# A minibinder at the surface of an N-acetyltransferase domain

The surface this binder covers is a stretch of β-sheet, set with aliphatic and aromatic side chains and bordered by loops and helices that carry charges of both signs. It belongs to an N-acetyltransferase domain-containing protein from the Patescibacteria group. The binder is a helical miniprotein of 92 residues that meets it mainly through helices 3, 4 and 5.

Target sequence: MDKNYIIMNSIVIEKPTLDDVDTMFIWGEATPYLWATEETKWYPKDSIVRWITDPKDDVLLVARVNGKLAGMCMTNVLRDWALCTGLYVDEPYRKKGVGKKLIEEATYQLQKKGIPGMDLVVEVDNPNAVAFYKSCGFVQGYMFHWMYKPFTA

Starting binder: SEERVRAIFEKYAEKILEVLEESPRLKKSKFSRAELRQIAVALLMLKFRLPRQFPTVVEGFKAMRQALNELDQDEKEKIADVFEEMRAELRS

A model of the two together, with the target as the first chain:
């Protein structure tokens, strides 16, 4: 299936533009599973601007549904290694194939760069995300558990 | 052996930490040195799919995503060089 000649009736995957920066920032600031920490949260706007303006080997994508920004997928590349550092689909567009299309285009572009695969991390208490990534062809890796022992008084 | 792999992992995590500590953009992000070390460990654990040699780096996995976005190309190349050095030592 040739991606350049098959436009889903309502879904277009393309590079972000500077007009997308404010929305990408708002989405990230409102979405705790994307955050680095509770204190730092999401990327600053100037980091997003720099990344869009000069991505180098990184693969930055947005999805538009009927011209409206619907999602984003950001993948960092270190030579022959790729890490998806953000995938977000806005609530009105969920369960309509937007996230899968973002992953498929990222995969295609990374394959063109000779990169053999893409890693990501997702919190284990988000089974819908795990099921989604498995449906996109990811193989689940090892898991970490946070363990806490409260001391009783 | 597991001890040899752990020693190699710690050695190369320190090399990555040195790159992260010198990054001007990561200094803006206000990650502590301890957080930067967790990021370094997380990068190696994912890159090499190592067994659970370091049992607690959950914060490192989350912060790693932002740290990668802040690195410039020269810093990324230094980390990629560390990956290649570590790969060579693991194979020996």
């Amino acid at each position: 299936m040739d991606k350049n000649y098959i436009i889903m009736n309502s879904i277009v995957i393309e590079k972000p533009t500077l007009d997308d920066v404010d929305t990408m920032f708002i989405w990230g600031e409102a979405t705790p599973y994307l955050w680095a920490t509770e204190e730092t949260k999401w990327y600053p706007k100037d980091s997003i601007v720099r990344w869009i303006t000069d991505p180098k080997d990184d693969v930055l994508l947005v999805a538009r549904v009927n011209g409206k920004l619907a999602g984003m997928c950001m993948t960092n590349v270190l030579r022959d290694w790729a890490l998806c550092t953000g995938l977000y689909v806005d609530e009105p567009y969920r369960k309509k194939g937007v996230g899968k299309k973002l992953i498929e285009e990222a995969t295609y572009q990374l394959q063109k760069k000779g990169i053999p695969g893409m890693d990501l991390v997702v919190e284990v208490d988000n089974p819908n995300a795990v099921a989604f990534y498995k449906s996109c062809g990811f193989v689940q890796g090892y898991m970490f558990h946070w363990m806490y022992k409260p001391f009783t008084a | 052996s597991e001890e040899r792999v752990r020693a190699i992992f710690e050695k190369y995590a320190e090399k990555i930490l040195e790159v992260l500590e010198e990054s001007p953009r990561l200094k803006k992000s206000k990650f502590s040195r301890a957080e930067l070390r967790q990021i370094a460990v997380a990068l190696l654990m994912l890159k090499f799919r190592l067994p659970r040699q370091f049992p607690t780096v959950v914060e490192g996995f989350k912060a790693m995503r932002q740290a990668l976005n802040e690195l410039d190309q020269d810093e990324k190349e230094k980390i990629a060089d560390v990956f290649e050095e570590m790969r060579a030592e693991l194979r020996s």

All structures and binding outcomes here are computed, and none has been checked by experiment. Each variant is built from the running best, initially the starting binder, and compared with it. Substitutions are always in the binder, and target residues are marked as such.

## The charged border and the sheet beside it

The first variant combines Arg25 to Asp, Phe61 to Arg and Ala80 to Asp. Arg25 lies against the like-charged target Arg50, Phe61 rests on target Val121 and Phe144, and Ala80 sits against target Arg79. For this variant, the interface is predicted to bind far worse. No reliable pose emerges, so there are no new contacts to read. A charge in place of the ring at position 61 is a plausible cause, but the three effects cannot be separated.

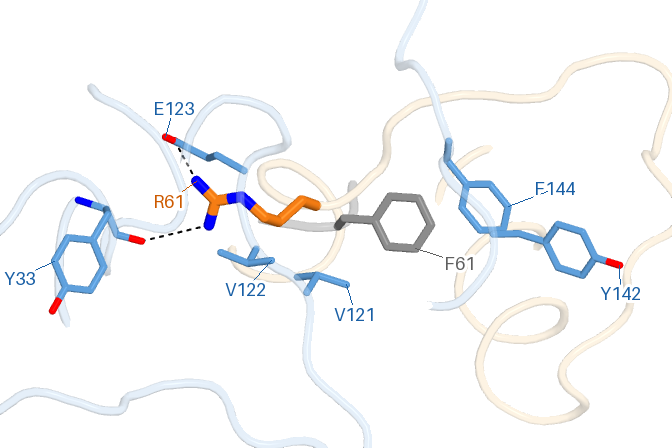
Phe61 to Arg near target Val121, Glu123 and Phe144, with the old side chain in gray, the new one in orange and target residues in blue. Each close-up shows one of several predicted models, with close polar atoms joined by dashes; the description keeps to bonds found in a majority of the models.

Lys76 to Arg alters a helix 5 residue that forms a salt bridge with target Asp58, hydrogen-bonds to target Asn76 and leans on target Leu78. According to the structural model, binding is essentially unaffected. Arginine loses the hydrogen bond but keeps the salt bridge and the packing, which apparently suffices in this setting. Lysine stays.

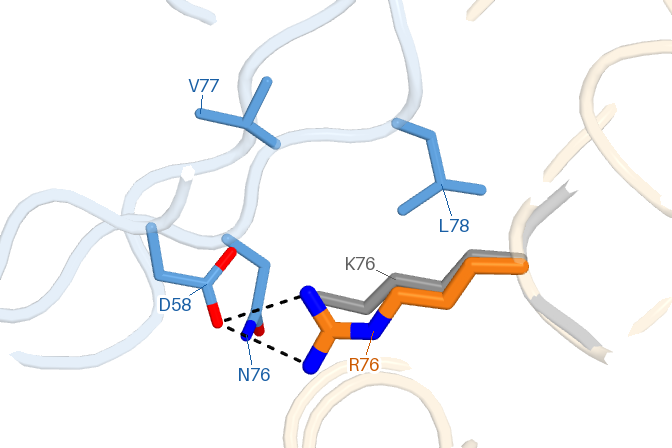
Lys76 to Arg beside target Asp58, Asn76 and Leu78.

Glu84 to Arg reverses a charge that sits close to target Asp80. Here the predicted verdict is neutral. The arginine finds itself near target Arg79, so it probably exchanges one repulsion for another.

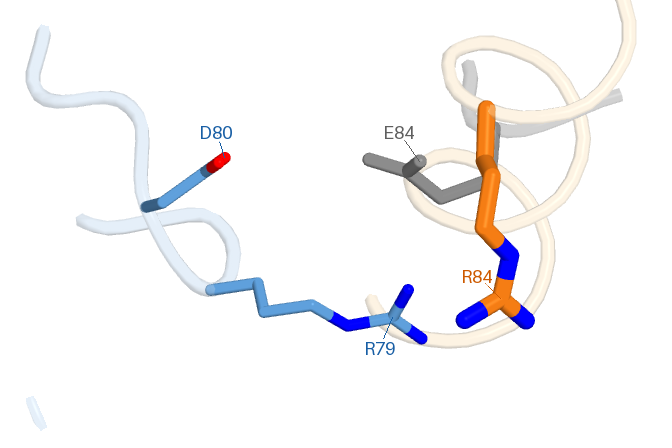
Glu84 to Arg next to target Arg79 and Asp80.

Leu43 to Tyr puts an aromatic ring where helix 3 meets target Trp81. Computed binding worsens. Tyrosine still reaches the tryptophan, but Leu46 loses target Val121, Leu68 loses target Leu78, and Lys76 gives up its hydrogen bond to target Asn76. Although Met64 picks up target Val121, the larger ring seems to disturb how the helices sit.

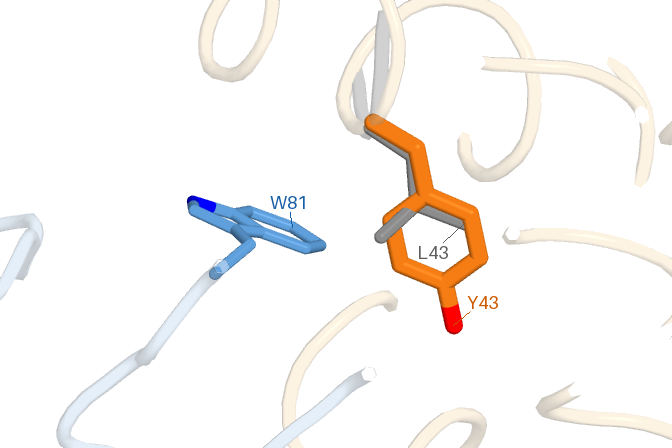
Leu43 to Tyr against target Trp81.

Ala80 to Glu replaces the methyl group lying against target Arg79 with a longer, acidic side chain. This variant is modelled as the weaker binder, and its placement on the target is uncertain. A salt bridge might look attractive, but Glu77 and Asp81 already pair with that arginine, and target Asp80 is next door. Another carboxylate probably crowds an already acidic spot.

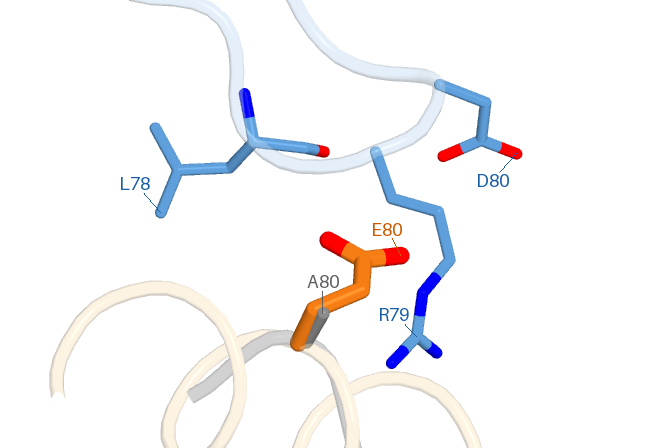
Ala80 to Glu near target Leu78, Arg79 and Asp80.

Asn69 to Gly, Lys76 to Arg and Glu77 to Asp come together. Asn69 touches target Tyr43 and Trp51, while Lys76 and Glu77 pair with target Asp58 and Arg79, respectively. The interface is expected to become neither stronger nor weaker. Arg76 keeps its salt bridge, Asp77 trades its own for a backbone hydrogen bond to target Arg79, and the Gly69 backbone bonds to target Asn76. Gains and losses may cancel, and the starting binder remains the running best.

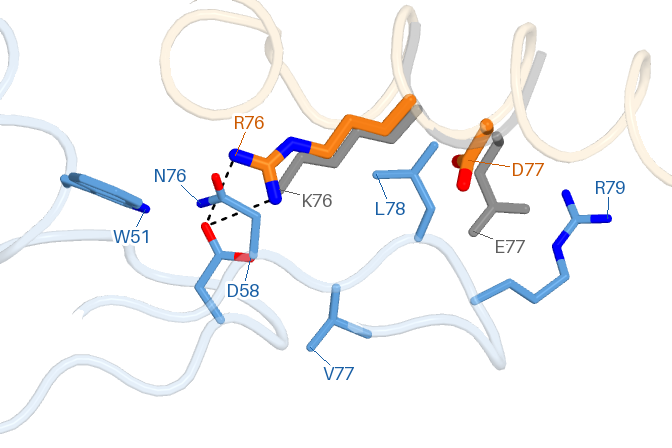
Lys76 to Arg and Glu77 to Asp near target Asp58, Asn76, Leu78 and Arg79.

## Helix 4 and the target loops around it

Phe61 to Tyr adds a hydroxyl to the ring that covers target Val121 and Phe144. This variant is predicted to bind better and becomes the running best. Tyrosine keeps both contacts, while Arg65 gains packing against target Val121 and loses a hydrogen bond to the backbone of target Trp35. The hydroxyl has no evident partner, so the contacts do not really explain the gain.

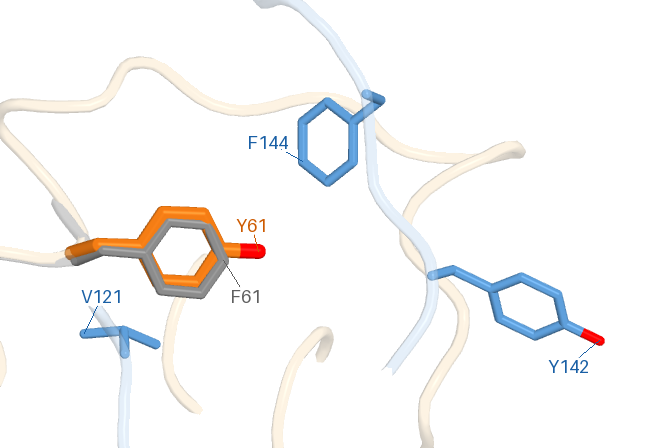
Phe61 to Tyr among target Val121, Tyr142 and Phe144.

The next variant carries Arg25 to Tyr, Pro55 to Tyr and Lys62 to Leu. Arg25 adjoins target Arg50, Pro55 rests on target Trp146, and Lys62 only grazes target Pro32, Trp35, Ala36 and Glu123. According to the model, binding decreases sharply, and no trustworthy pose remains. Losing proline may loosen its loop, and leucine removes a positive charge near target Glu123, but no single substitution can be blamed.

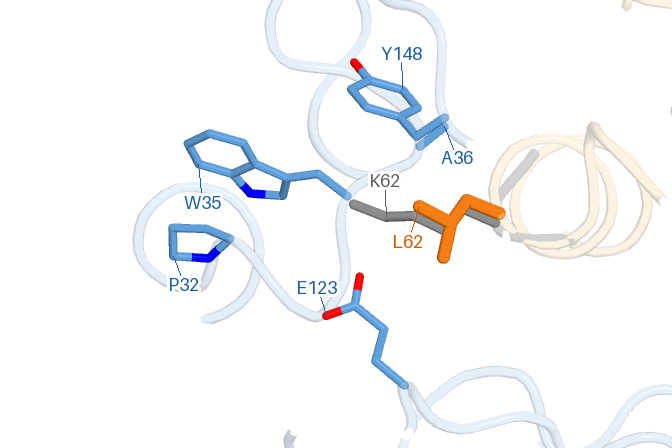
Lys62 to Leu near target Pro32, Trp35, Ala36 and Glu123.

Gln66 to Phe replaces an amide that lies against target Ala36 and Tyr43. The computed verdict is favorable, and Phe66 joins Tyr61 in the running best. The ring holds both contacts and reaches target Thr40 as well, while Arg65 recovers its bond to the backbone of target Trp35. A flat, nonpolar side chain probably fills this space between methyl groups and a tyrosine ring more completely than glutamine does.

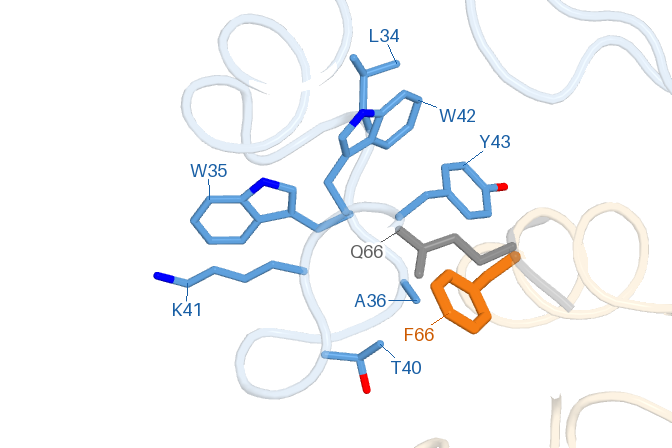
Gln66 to Phe among target Ala36, Thr40 and Tyr43.

## Helix 5 along the target strands

Lys76 to Arg returns, now alongside Tyr61 and Phe66. The lysine here pairs with target Asp58, touches target Leu78, and hydrogen-bonds to target Asn76 and the backbone of target Val77. Predicted binding worsens. Arginine keeps the salt bridge but makes neither hydrogen bond, and the bonds around Asn69 rearrange. Since the same substitution is neutral in the starting binder, its cost seems to depend on context, perhaps because lysine now has the backbone contact to lose as well.

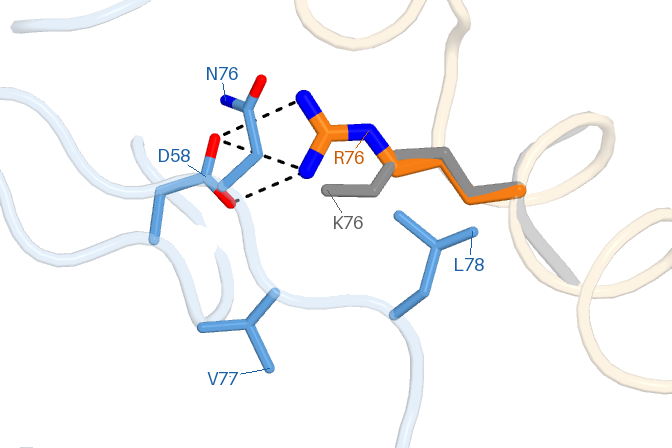
Lys76 to Arg beside target Asp58, Asn76, Val77 and Leu78.

Phe83 to Lys exchanges a ring lying across target Leu78 and Trp81 for a flexible, charged chain. This variant is modelled as by far the weaker binder. Lysine merely brushes target Leu78, and helix 3 suffers too: Leu43 leaves target Trp81, Leu46 leaves target Asp119, and Lys47 loses its salt bridge to target Asp80. The phenylalanine likely holds together a hydrophobic cluster that seats both helices around the tryptophan.

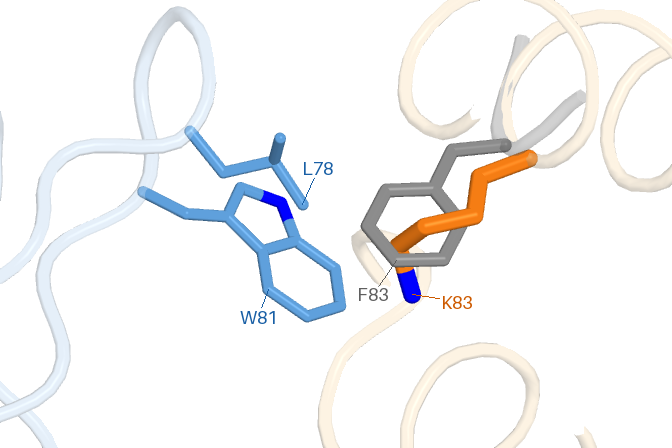
Phe83 to Lys beside target Leu78 and Trp81.

## Helix 4 and the loop leading into it

Gln53 to Arg changes a loop residue with no lasting contact to the target. The interface is expected to stay about as strong as before. Arginine finds no steady partner either, which probably explains the indifference, and it is not kept.

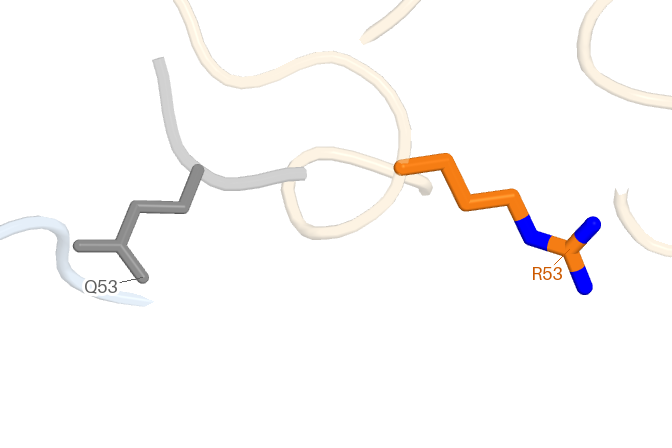
Gln53 to Arg, with the old binder laid onto the new pose and no target residue near enough to draw.

Arg65 to Leu removes a side chain that hydrogen-bonds to the backbone of target Tyr33 and Trp35 and lies against target Thr85. This variant is predicted to bind no differently. Leucine settles onto target Leu83, Thr85 and Val121, and the main-chain bond to target Tyr43 survives. Nonpolar packing appears to compensate for the lost hydrogen bonds. The running best retains arginine.

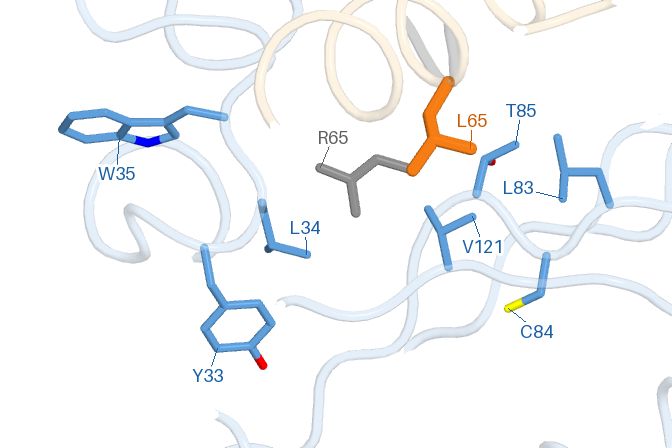
Arg65 to Leu among target Tyr33, Trp35, Leu83, Thr85 and Val121.

Ala63 to Leu, Leu68 to Val and Asn69 to Gly all fall in helix 4. Ala63 just reaches target Ala36, and Leu68 contacts target Asn76 and Leu83. Asn69 hydrogen-bonds to target Tyr43, Asn76 and Thr85 and lies against target Trp51. According to the model, the combination increases binding, and all three substitutions enter the running best.

Leu63 stays at the margin, Val68 adds target Thr85 to its packing, and Gly69 makes backbone hydrogen bonds with target Arg50 and Trp51. Meanwhile Glu70 loses its salt bridge to target Arg50, and Lys76 loses its hydrogen bonds, so those are evidently dispensable here. Smaller side chains may let the helix sit more snugly, but none of these substitutions is tested alone, and Gly69 also appears in an earlier, neutral combination.

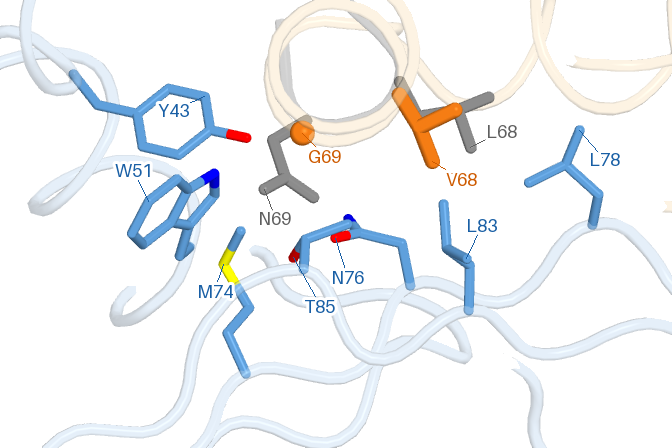
Asn69 to Gly and Leu68 to Val near target Tyr43, Trp51, Asn76, Leu83 and Thr85.

## The rim of the interface

Arg52 to Asn shortens a loop side chain that rests on target Phe144. The predicted verdict is neutral. Asparagine hardly reaches the ring and Lys47 loses its salt bridge to target Asp80, while Leu46 regains target Val121. The packing at position 52 seems to contribute little.

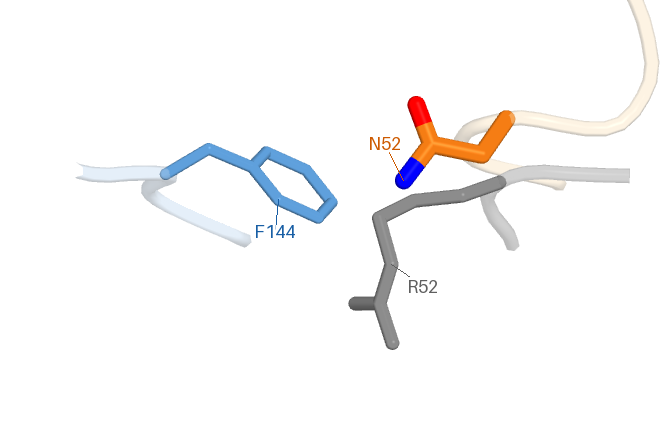
Arg52 to Asn beside target Phe144.

Arg49 to Tyr, in the same loop, replaces the salt-bridge partner of target Asp119. Computed binding worsens. Tyrosine makes only glancing contact with the aspartate, and Arg52 comes away from target Phe144. New contacts elsewhere, including those from Arg25 to target Asp46 and Ser47, apparently cannot make up for the lost charge pair.

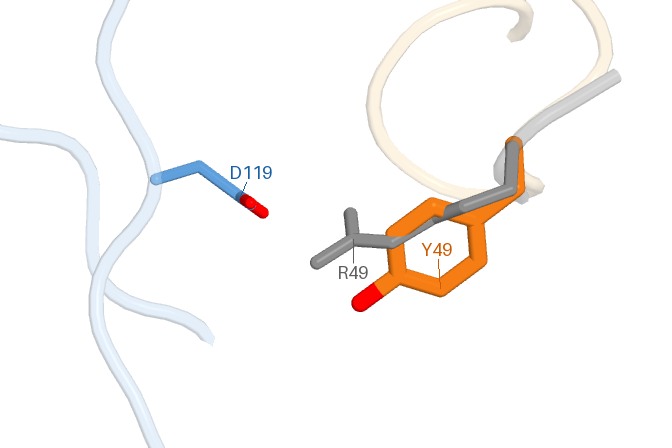
Arg49 to Tyr beside target Asp119.

Ser29 to Tyr enlarges a helix 2 residue that has no consistent contact with the target. The variant is modelled as neither stronger nor weaker than the running best. Tyrosine does reach target Thr40 and Pro44, and Lys28 and Glu70 gain salt bridges to target Asp46 and Arg50, respectively. However, Lys47, Arg52 and Gly69 lose contacts, so gains at this edge may be paid for elsewhere.

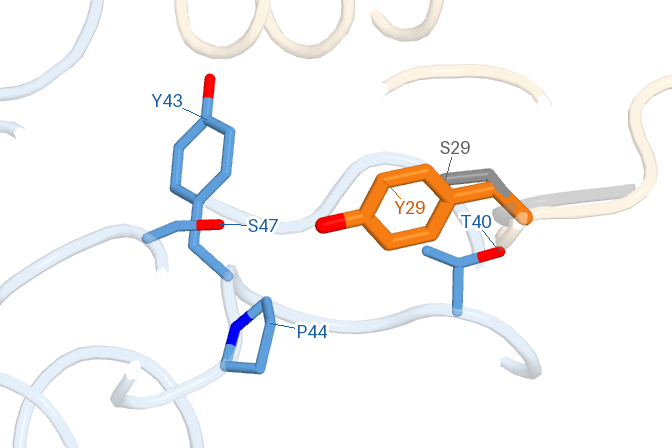
Ser29 to Tyr near target Thr40, Tyr43 and Pro44.

Glu59 to Ser removes a charge from a helix 4 position without a stable partner on the target. The interface is expected to keep about the same strength. Serine is equally unengaged, which is the likely reason, and the running best is unchanged.

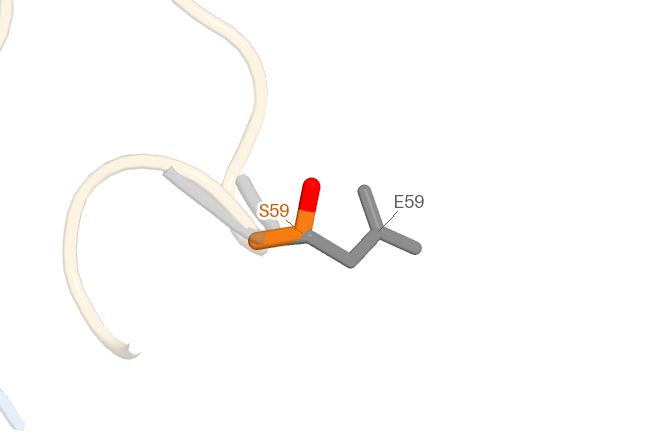
Glu59 to Ser, with no target residue close enough to be drawn.

## What this surface wants from a binder

The best design overall carries Phe61 to Tyr, Ala63 to Leu, Gln66 to Phe, Leu68 to Val and Asn69 to Gly. It is predicted to bind far better than the starting binder, and its interface is modelled with confidence.

Final binder: SEERVRAIFEKYAEKILEVLEESPRLKKSKFSRAELRQIAVALLMLKFRLPRQFPTVVEGYKLMRFAVGELDQDEKEKIADVFEEMRAELRS

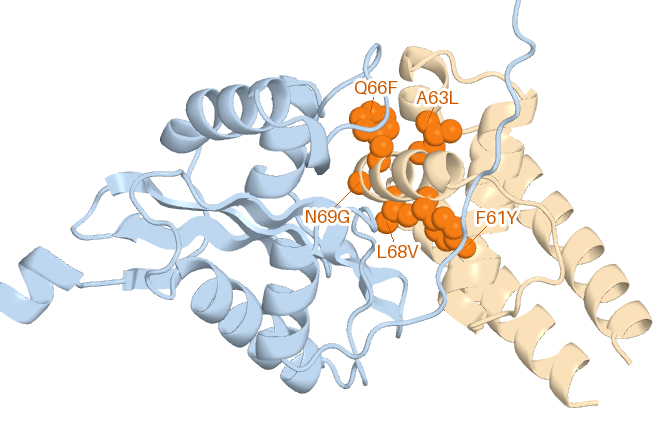
The whole final complex, with the target in pale blue, the binder in pale orange and the side chains that differ from the start as orange spheres.

Along helix 4, the predictions favor aromatic side chains at two places: tyrosine at 61 over target Val121, and phenylalanine at 66 against target Ala36, Thr40 and Tyr43. Each is supported by a single substitution. They also favor compact Val68 and Gly69, though only as a package with Leu63. Position 65 accepts either arginine, bonding to the target backbone, or leucine, lying on the nonpolar surface beside it.

Around target Leu78 and Trp81, the predictions favor keeping the hydrophobic cluster, with phenylalanine at 83 and leucine at 43. Among the charges, they favor Arg49 opposite target Asp119 and Lys76 opposite target Asp58, where arginine is at best equivalent.

The changes to avoid, on this computed evidence, are lysine at 83, tyrosine at 43 or 49, and an acid in place of the small Ala80. The two combinations that alter Arg25 together with Phe61 or Lys62 also fare very badly, though the cause is unresolved. The substitutions tried at 29, 52, 53, 59 and 84 leave predicted binding about where it is. The predicted gains all come from helix 4, with the hydrophobic cluster beside it left intact.